The surface that this nanobody covered on its target, a putative bacterial pterin-4-alpha-carbinolamine dehydratase, was mostly helical, with the N-terminal loop running along one edge. It offered a mixture of hydrophobic, small polar and charged side chains. All structures and changes in binding described here were predicted, not measured.

Target sequence: MTEPRKLSDREIEAGLANLDRWELRDGRLRKQFTFRTFLRAIAFVNSVAYLAESAGHHPDITINYNKVTLRIITHSAGGLTDRDFSLASEIDAKLTTKLVIPPDEQKADSLTGDR

Starting nanobody: QVQLVESGGGLVQAGGSLRLSCAASGRTSGIKNMGWYRQAPGKQRELVAAISIFGFARYGDFVKGRFTISRGNAKNTVYLQMNSLSVEDTAVYYCAAALRFIYVGSPIRESDFDYWGQGTQVTVSS

Predicted starting complex, target first:
Amino acid sequence: MTEPRKLSDREIEAGLANLDRWELRDGRLRKQFTFRTFLRAIAFVNSVAYLAESAGHHPDITINYNKVTLRIITHSAGGLTDRDFSLASEIDAKLTTKLVIPPDEQKADSLTGDR
Amino acid sequence: QVQLVESGGGLVQAGGSLRLSCAASGRTSGIKNMGWYRQAPGKQRELVAAISIFGFARYGDFVKGRFTISRGNAKNTVYLQMNSLSVEDTAVYYCAAALRFIYVGSPIRESDFDYWGQGTQVTVSS
Repeated sequence: MTEPRKLSDREIEAGLANLDRWELRDGRLRKQFTFRTFLRAIAFVNSVAYLAESAGHHPDITINYNKVTLRIITHSAGGLTDRDFSLASEIDAKLTTKLVIPPDEQKADSLTGDR
Repeated sequence: QVQLVESGGGLVQAGGSLRLSCAASGRTSGIKNMGWYRQAPGKQRELVAAISIFGFARYGDFVKGRFTISRGNAKNTVYLQMNSLSVEDTAVYYCAAALRFIYVGSPIRESDFDYWGQGTQVTVSS
């Protein structure tokens, strides 16, 4: 009850359908974010770090210049849990409206994010 | 575009049990959490329990193991089994639904919920 359990493949599929462009990759929730500048990418990473610390649940973070890739898994459960989906959802809800250019604009511009 | 209908409220003697039900209808495919709140006269509305579509439940501190939230076979129904009731549990109980996964890094807030039922009265007599 206080510890989330490992989700089944069916549950993962249902959860992914309700997230904004997160995908299952190598057993992890994965999403890449593209920013207009390197400094905006770093600002996003710092904001993700604060959310992760508050949740006690941390993604793997890869920074490639203006691109940030987040990968989320619950290692202690050996797979994905409610915690992974709740963190992914909060990142989308709280952090992407300010910093990340929507995908449609990314096709027209090599840079992302106005902040 | 989601309607929530509570049932199962009523009058019960202290030490007794009640089971509340909440059925969601309408555009329910986006629901990620359902829960129960309660409001006693003169008090602020407070979280009783919430459960995600994955069955992960969180409870208000006052519950102390007496209540159990669960989902029905169809994802659109939740139940609240209330045991060991006392007069202090007398309140209007509201069903609520959230259209997103609720962040676990902070306490659940009323603002996390997008739809609310009209409430069902639970009265515990001594």

Residues are numbered sequentially along each chain, not by an antibody scheme. In the starting model, the binder's CDR1 hydrogen-bonded to target Asn18 through Lys32. In CDR2, Ser52 hydrogen-bonded to target Asp82, and Phe56 lay against target Pro4 and Asp82. Between them, Phe54 made a backbone hydrogen bond to target Arg5 and nestled among Leu7, Glu11, Asp82 and Phe85. CDR3 met the helices through Phe101 and Tyr103. Each mutant was made from, and compared with, the best design so far, called the baseline.

## Lysines at 100 and 101

Against the baseline, mutating the binder's arginine 100 and phenylalanine 101 to lysine likely lost on binding by a wide margin. Arg100 had only grazed target Ser89 and Ala93, whereas Phe101 had rested on Leu19, Phe85, Ser86 and Ser89. The mutant could not be placed with confidence. A charge would plausibly suit that partly hydrophobic patch poorly, but either mutation could have been responsible.

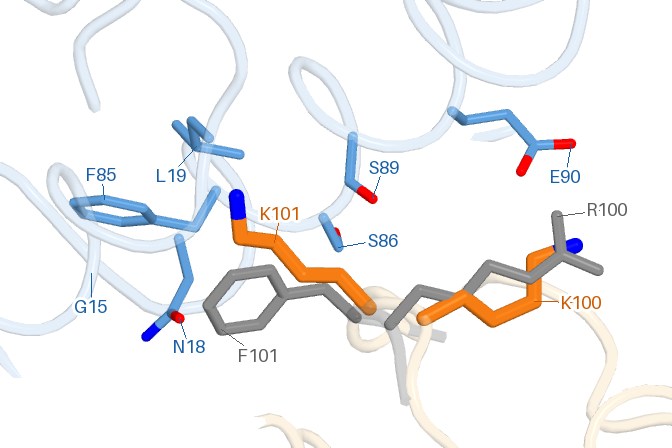
Arginine 100 and phenylalanine 101 to lysine, overlaid on the baseline pose, with old side chains gray, new ones orange and target residues, including Leu19, Phe85 and Ser89, blue. Each close-up shows one of several predicted models, with close polar atoms joined by dashes; the text goes by what most predictions agree on, which may be fewer bonds.

## Methionine at 57, tyrosine at 105

After alanine 57 to methionine and glycine 105 to tyrosine, the binder likely bound far more loosely. Ala57 in CDR2 had made no lasting contact, and Gly105 in CDR3 had just brushed target Ser54 and Ala55. No reliable pose emerged. The added bulk may have crowded the interface or reshaped a loop, though the sparse original contacts did not explain the loss.

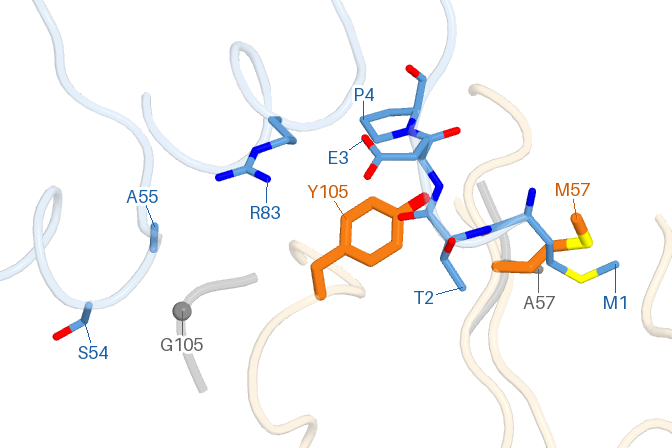
Alanine 57 to methionine and glycine 105 to tyrosine, overlaid on the baseline pose near target Thr2, Pro4, Ser54 and Ala55.

## Tryptophan at 54, alanine at 101

Phenylalanine 54 to tryptophan with phenylalanine 101 to alanine was predicted to be strongly affinity-reducing. Both original rings had touched target Phe85, one from CDR2 and one from CDR3, and the mutant had no dependable binding mode. Tryptophan may have been too large beside target Leu7, or alanine too small to cover Leu19.

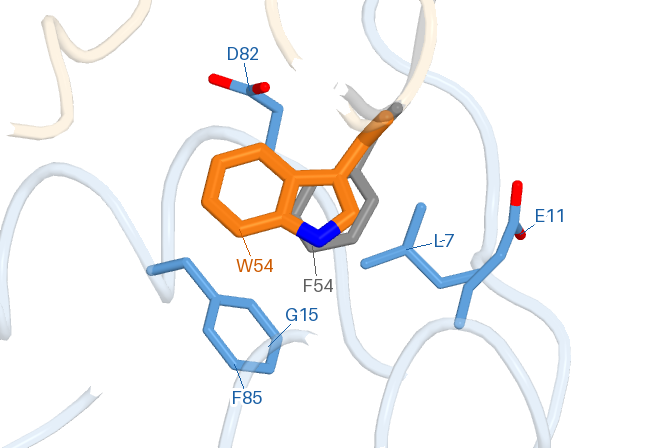
Phenylalanine 54 to tryptophan, overlaid on the baseline pose among target Leu7, Glu11, Asp82 and Phe85.

## Leucine at 101, valine at 103

According to the prediction, phenylalanine 101 to leucine and tyrosine 103 to valine made the binder much worse at holding the target. Tyr103 had lain against target Leu51, Ala55 and Glu90 and hydrogen-bonded to the Leu51 backbone. The mutant's placement was uncertain. Both replacements were hydrophobic but smaller, which suggested that nonpolar character alone was not enough for this pair.

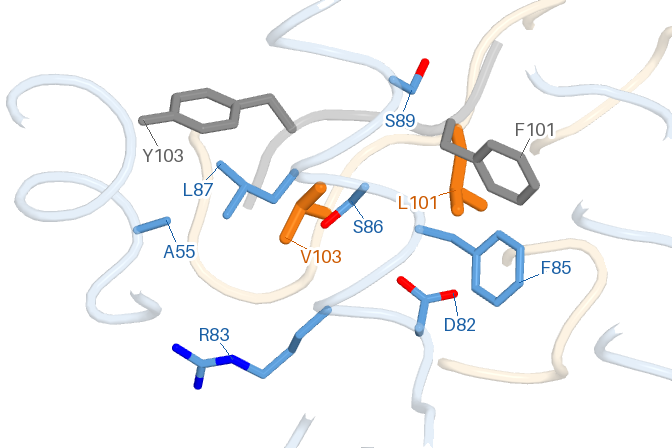
Phenylalanine 101 to leucine and tyrosine 103 to valine, overlaid on the baseline pose near target Ala55, Phe85 and Leu87.

## Lysine at 100

Compared with the baseline, arginine 100 to lysine alone likely lost heavily on binding. The mutation kept the positive charge, and the arginine had only skimmed target Ser89 and Ala93, yet no convincing complex was found. The contacts did not account for this. It did show that the earlier double-lysine loss could not simply be assigned to position 101.

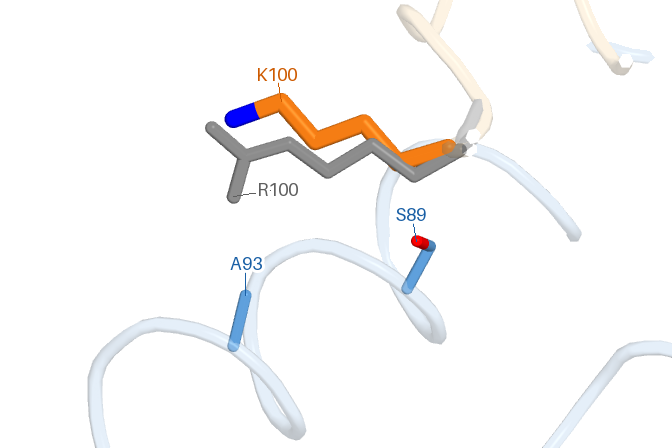
Arginine 100 to lysine, overlaid on the baseline pose beside target Ser89 and Ala93.

## Lysine at 100, isoleucine at 103

After arginine 100 to lysine and tyrosine 103 to isoleucine, the binder likely bound much more tightly, and this mutant became the baseline. Position 103 gave up target Leu51 and Glu90, kept Ala55 and gained Leu87, while Lys100 lightly touched Glu90. Nearby, binder Phe101 reached target Asn18, and binder Val104 gained packing against target Arg83 and a backbone hydrogen bond to Ser86.

Since Lys100 alone had fared badly, isoleucine made the difference in that background, although it was never tried with Arg100. A compact aliphatic side chain probably suited target Ala55 and Leu87 and let CDR3 settle closer.

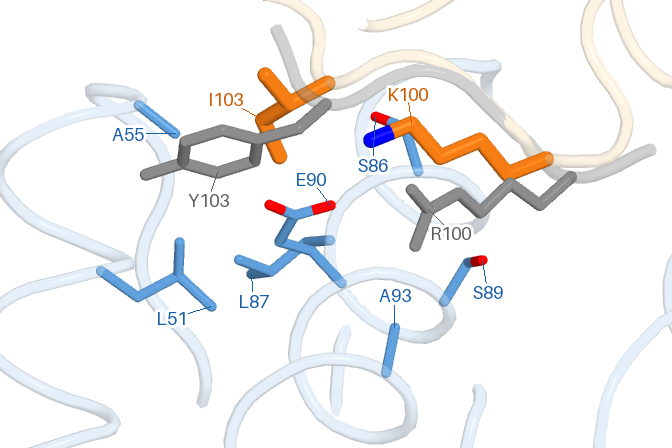
Arginine 100 to lysine and tyrosine 103 to isoleucine, with target Leu51, Ala55, Leu87 and Glu90.

## Threonine at 52, phenylalanine at 103

Serine 52 to threonine with isoleucine 103 to phenylalanine was computed to reduce affinity sharply. Ser52 had hydrogen-bonded to target Asp82, and Ile103 had sat on Ala55 and Leu87; their replacements could not be located reliably. A ring at 103 may have undone the closer fit, though threonine's extra methyl could also have disturbed the hydrogen bond.

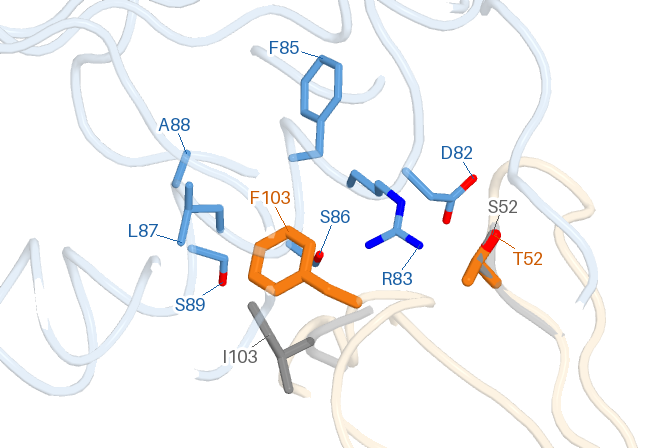
Serine 52 to threonine and isoleucine 103 to phenylalanine, overlaid on the baseline pose near target Asp82, Ser86 and Leu87.

## Arginine at 104

In the prediction, valine 104 to arginine left the binder far less able to hold the target. Valine had leaned on target Asp82 and Arg83, with its backbone bonded to Ser86. The mutant gave no trustworthy pose. A long, charged side chain probably fitted poorly where the loop ran so close to the helix.

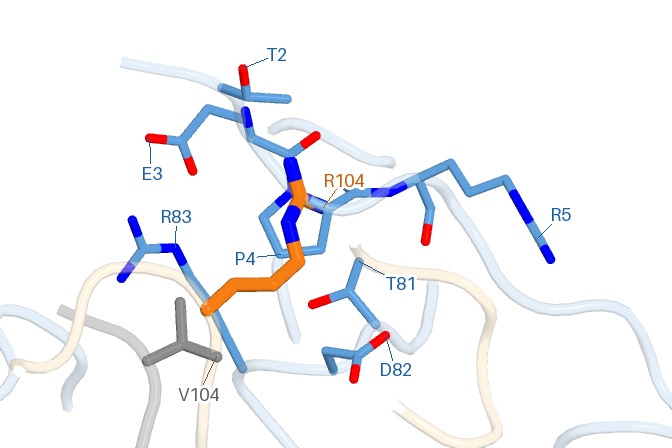
Valine 104 to arginine, overlaid on the baseline pose near target Pro4, Asp82 and Arg83.

## Tyrosine at 52, serine at 56

Against the baseline, serine 52 to tyrosine with phenylalanine 56 to serine likely lost a great deal of binding. Tyr52 touched target Asp82 but lacked the serine's hydrogen bond. Ser56 bonded to Asp82 through both side chain and backbone, but gave up the ring's packing on target Thr2 and Pro4. The backbones of binder Phe54 and Ala57 gained hydrogen bonds to target Asp82 and Thr2, respectively, while binder Phe101 lost target Leu19.

The new polar contacts apparently did not repay what was lost, perhaps because surface hydrogen bonds largely replace bonds to water.

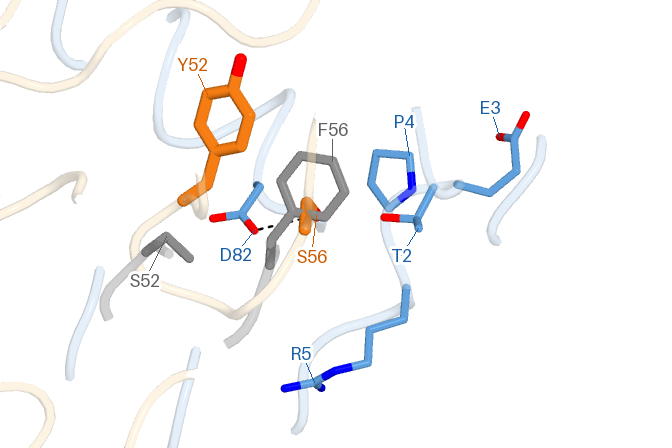
Serine 52 to tyrosine and phenylalanine 56 to serine, with target Thr2, Pro4 and Asp82.

## Methionine at 56

After phenylalanine 56 to methionine, the binder likely bound much more weakly. The ring had covered target Thr2, Pro4 and Asp82, and without it the pose was uncertain. Aromatic faces stack well on proline, and a flexible methionine may have been a poor substitute for that flat surface.

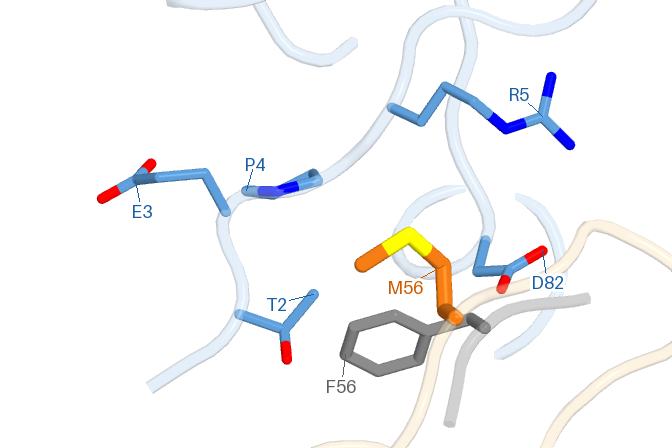
Phenylalanine 56 to methionine, with target Thr2, Pro4 and Asp82.

## Threonine at 29, asparagine at 101

Serine 29 to threonine with phenylalanine 101 to asparagine was modelled as strongly affinity-reducing. Ser29 in CDR1 had scarcely reached target Asn18, whereas Phe101 had spanned Asn18, Leu19, Phe85, Ser86 and Ser89. No clear binding mode remained. Exchanging that ring for a small polar amide seemed the likelier cause, but it was not tested alone.

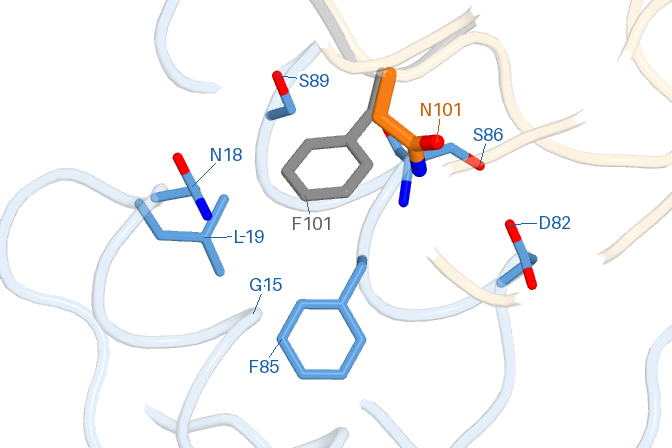
Phenylalanine 101 to asparagine, overlaid on the baseline pose among target Asn18, Leu19, Phe85 and Ser89.

## Leucine at 101, tyrosine at 103

According to the prediction, phenylalanine 101 to leucine and isoleucine 103 to tyrosine greatly weakened the binder's hold. The mutant replaced both the ring on target Leu19 and Phe85 and the isoleucine on Ala55 and Leu87, and could not be positioned confidently. It also recreated the Lys100 and Tyr103 pairing that had already fared badly, so it said little about Leu101 itself.

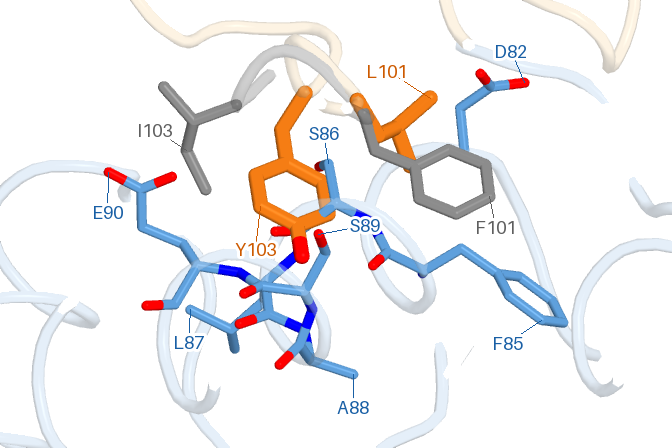
Phenylalanine 101 to leucine and isoleucine 103 to tyrosine, overlaid on the baseline pose near target Phe85, Leu87 and Glu90.

## Aspartate at 104

Set against the baseline, valine 104 to aspartate likely fell far behind on binding. Valine's packing on target Asp82 and Arg83 gave way to an ill-defined complex. Repulsion from Asp82 may have contributed, but arginine had also lost here, so the simpler inference was a preference for a compact, uncharged side chain.

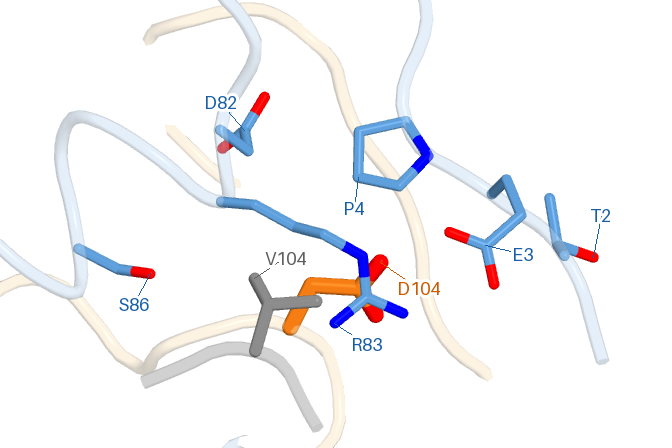
Valine 104 to aspartate, overlaid on the baseline pose near target Asp82, Arg83 and Ser86.

## Tyrosine at 105

After glycine 105 to tyrosine alone, the binder likely bound far more loosely. Glycine had made only glancing contact with target Ser54, Ala55 and Arg83, and the mutant's pose was unreliable. Both mutants carrying Tyr105 had now lost, suggesting that the loop needed glycine's small size or backbone freedom.

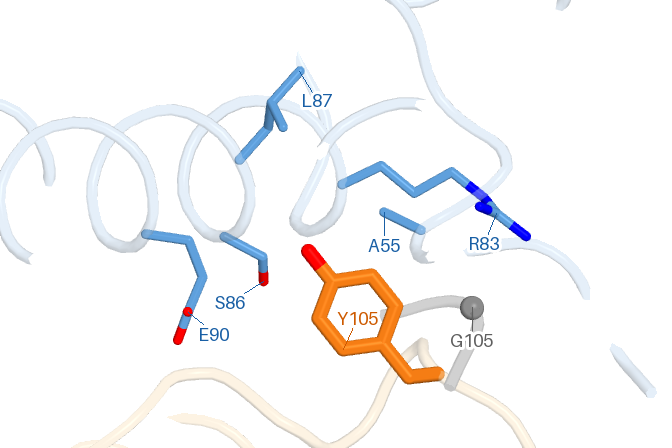
Glycine 105 to tyrosine, with target Ala55, Arg83 and Leu87.

## Leucine at 103

Isoleucine 103 to leucine was predicted to be affinity-enhancing, and was carried into the baseline. The gain was clear, though smaller than the earlier one. Leucine kept the contacts with target Ala55 and Leu87 and added packing against Glu90. Branching one carbon farther from the backbone probably spread the same hydrophobic volume better over this patch.

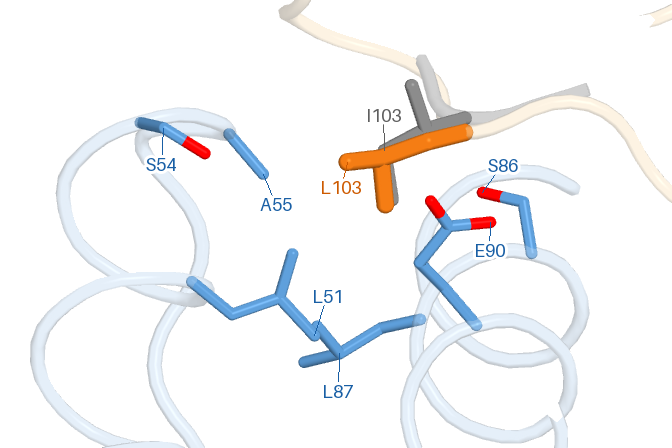
Isoleucine 103 to leucine, with target Ala55, Leu87 and Glu90.

## Arginine at 54

By the prediction, phenylalanine 54 to arginine made the binder much worse at gripping the target. The ring had sat among target Leu7, Glu11, Gly15, Asp82 and Phe85, with the backbone bonded to Arg5. Despite the nearby acids, arginine yielded no credible pose, suggesting that this site rewarded nonpolar packing more than complementary charge.

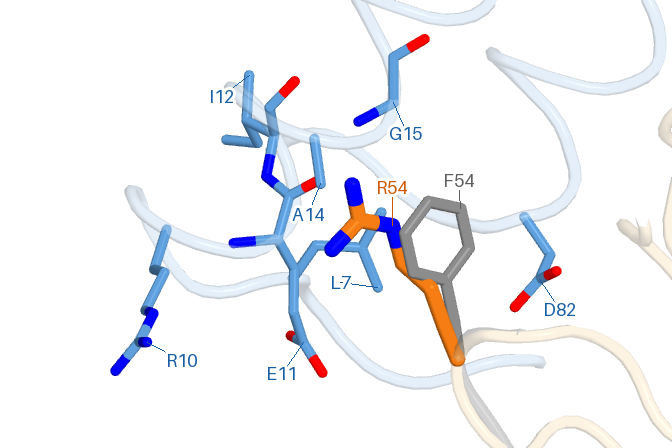
Phenylalanine 54 to arginine, overlaid on the baseline pose near target Leu7, Glu11, Gly15 and Asp82.

## Aspartate at 103

Against the baseline, leucine 103 to aspartate likely lost badly on binding. Leucine had covered target Ala55, Leu87 and Glu90, and the mutant could not be placed reliably. A carboxylate there would presumably have paid both for shedding water against a hydrophobic patch and for approaching Glu90.

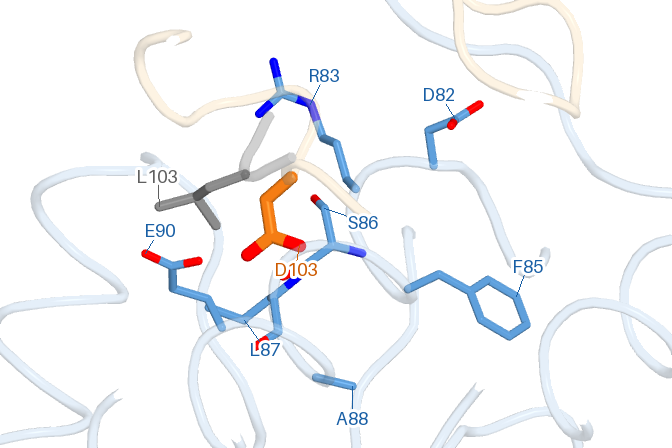
Leucine 103 to aspartate, overlaid on the baseline pose near target Ser86, Leu87 and Glu90.

## The final design and what the target wanted

The best design carried arginine 100 to lysine and tyrosine 103 to leucine, and was predicted to bind far better than the start.

Final nanobody: QVQLVESGGGLVQAGGSLRLSCAASGRTSGIKNMGWYRQAPGKQRELVAAISIFGFARYGDFVKGRFTISRGNAKNTVYLQMNSLSVEDTAVYYCAAALKFILVGSPIRESDFDYWGQGTQVTVSS

Its interface was modelled with confidence. Binder Lys100 formed a salt bridge with target Glu90, and binder Ser106 hydrogen-bonded to the backbone of target Ser54. Binder Arg109 lay near target Lys94, a possible repulsion that no mutant tested.

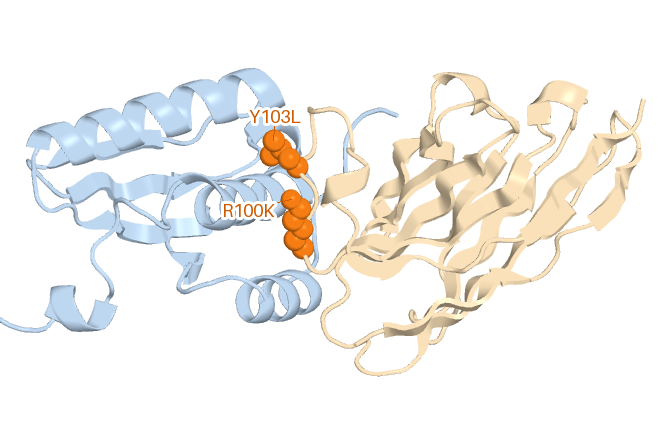
The whole final complex, with the target pale blue, the binder pale orange and the mutated side chains, Lys100 and Leu103, as orange spheres.

The predictions favored a binder with phenylalanines at 54 and 101 around target Phe85, and another at 56 on target Pro4, although 101 was only ever mutated alongside other positions. At binder position 103 they favored a branched aliphatic side chain on target Ala55 and Leu87, with leucine ahead of isoleucine, followed in the loop by valine at 104 and glycine at 105. The binder's Ser52 and Lys32 supplied hydrogen bonds to target Asp82 and Asn18, but their separate worth was not established.

The predictions disfavored charge at binder positions 54, 103 and 104, loss of the ring at 56, a bulky ring at 105, and Lys100 paired with Tyr103. Overall, they favored closely fitted nonpolar packing over extra hydrogen bonds or charges gained at its expense.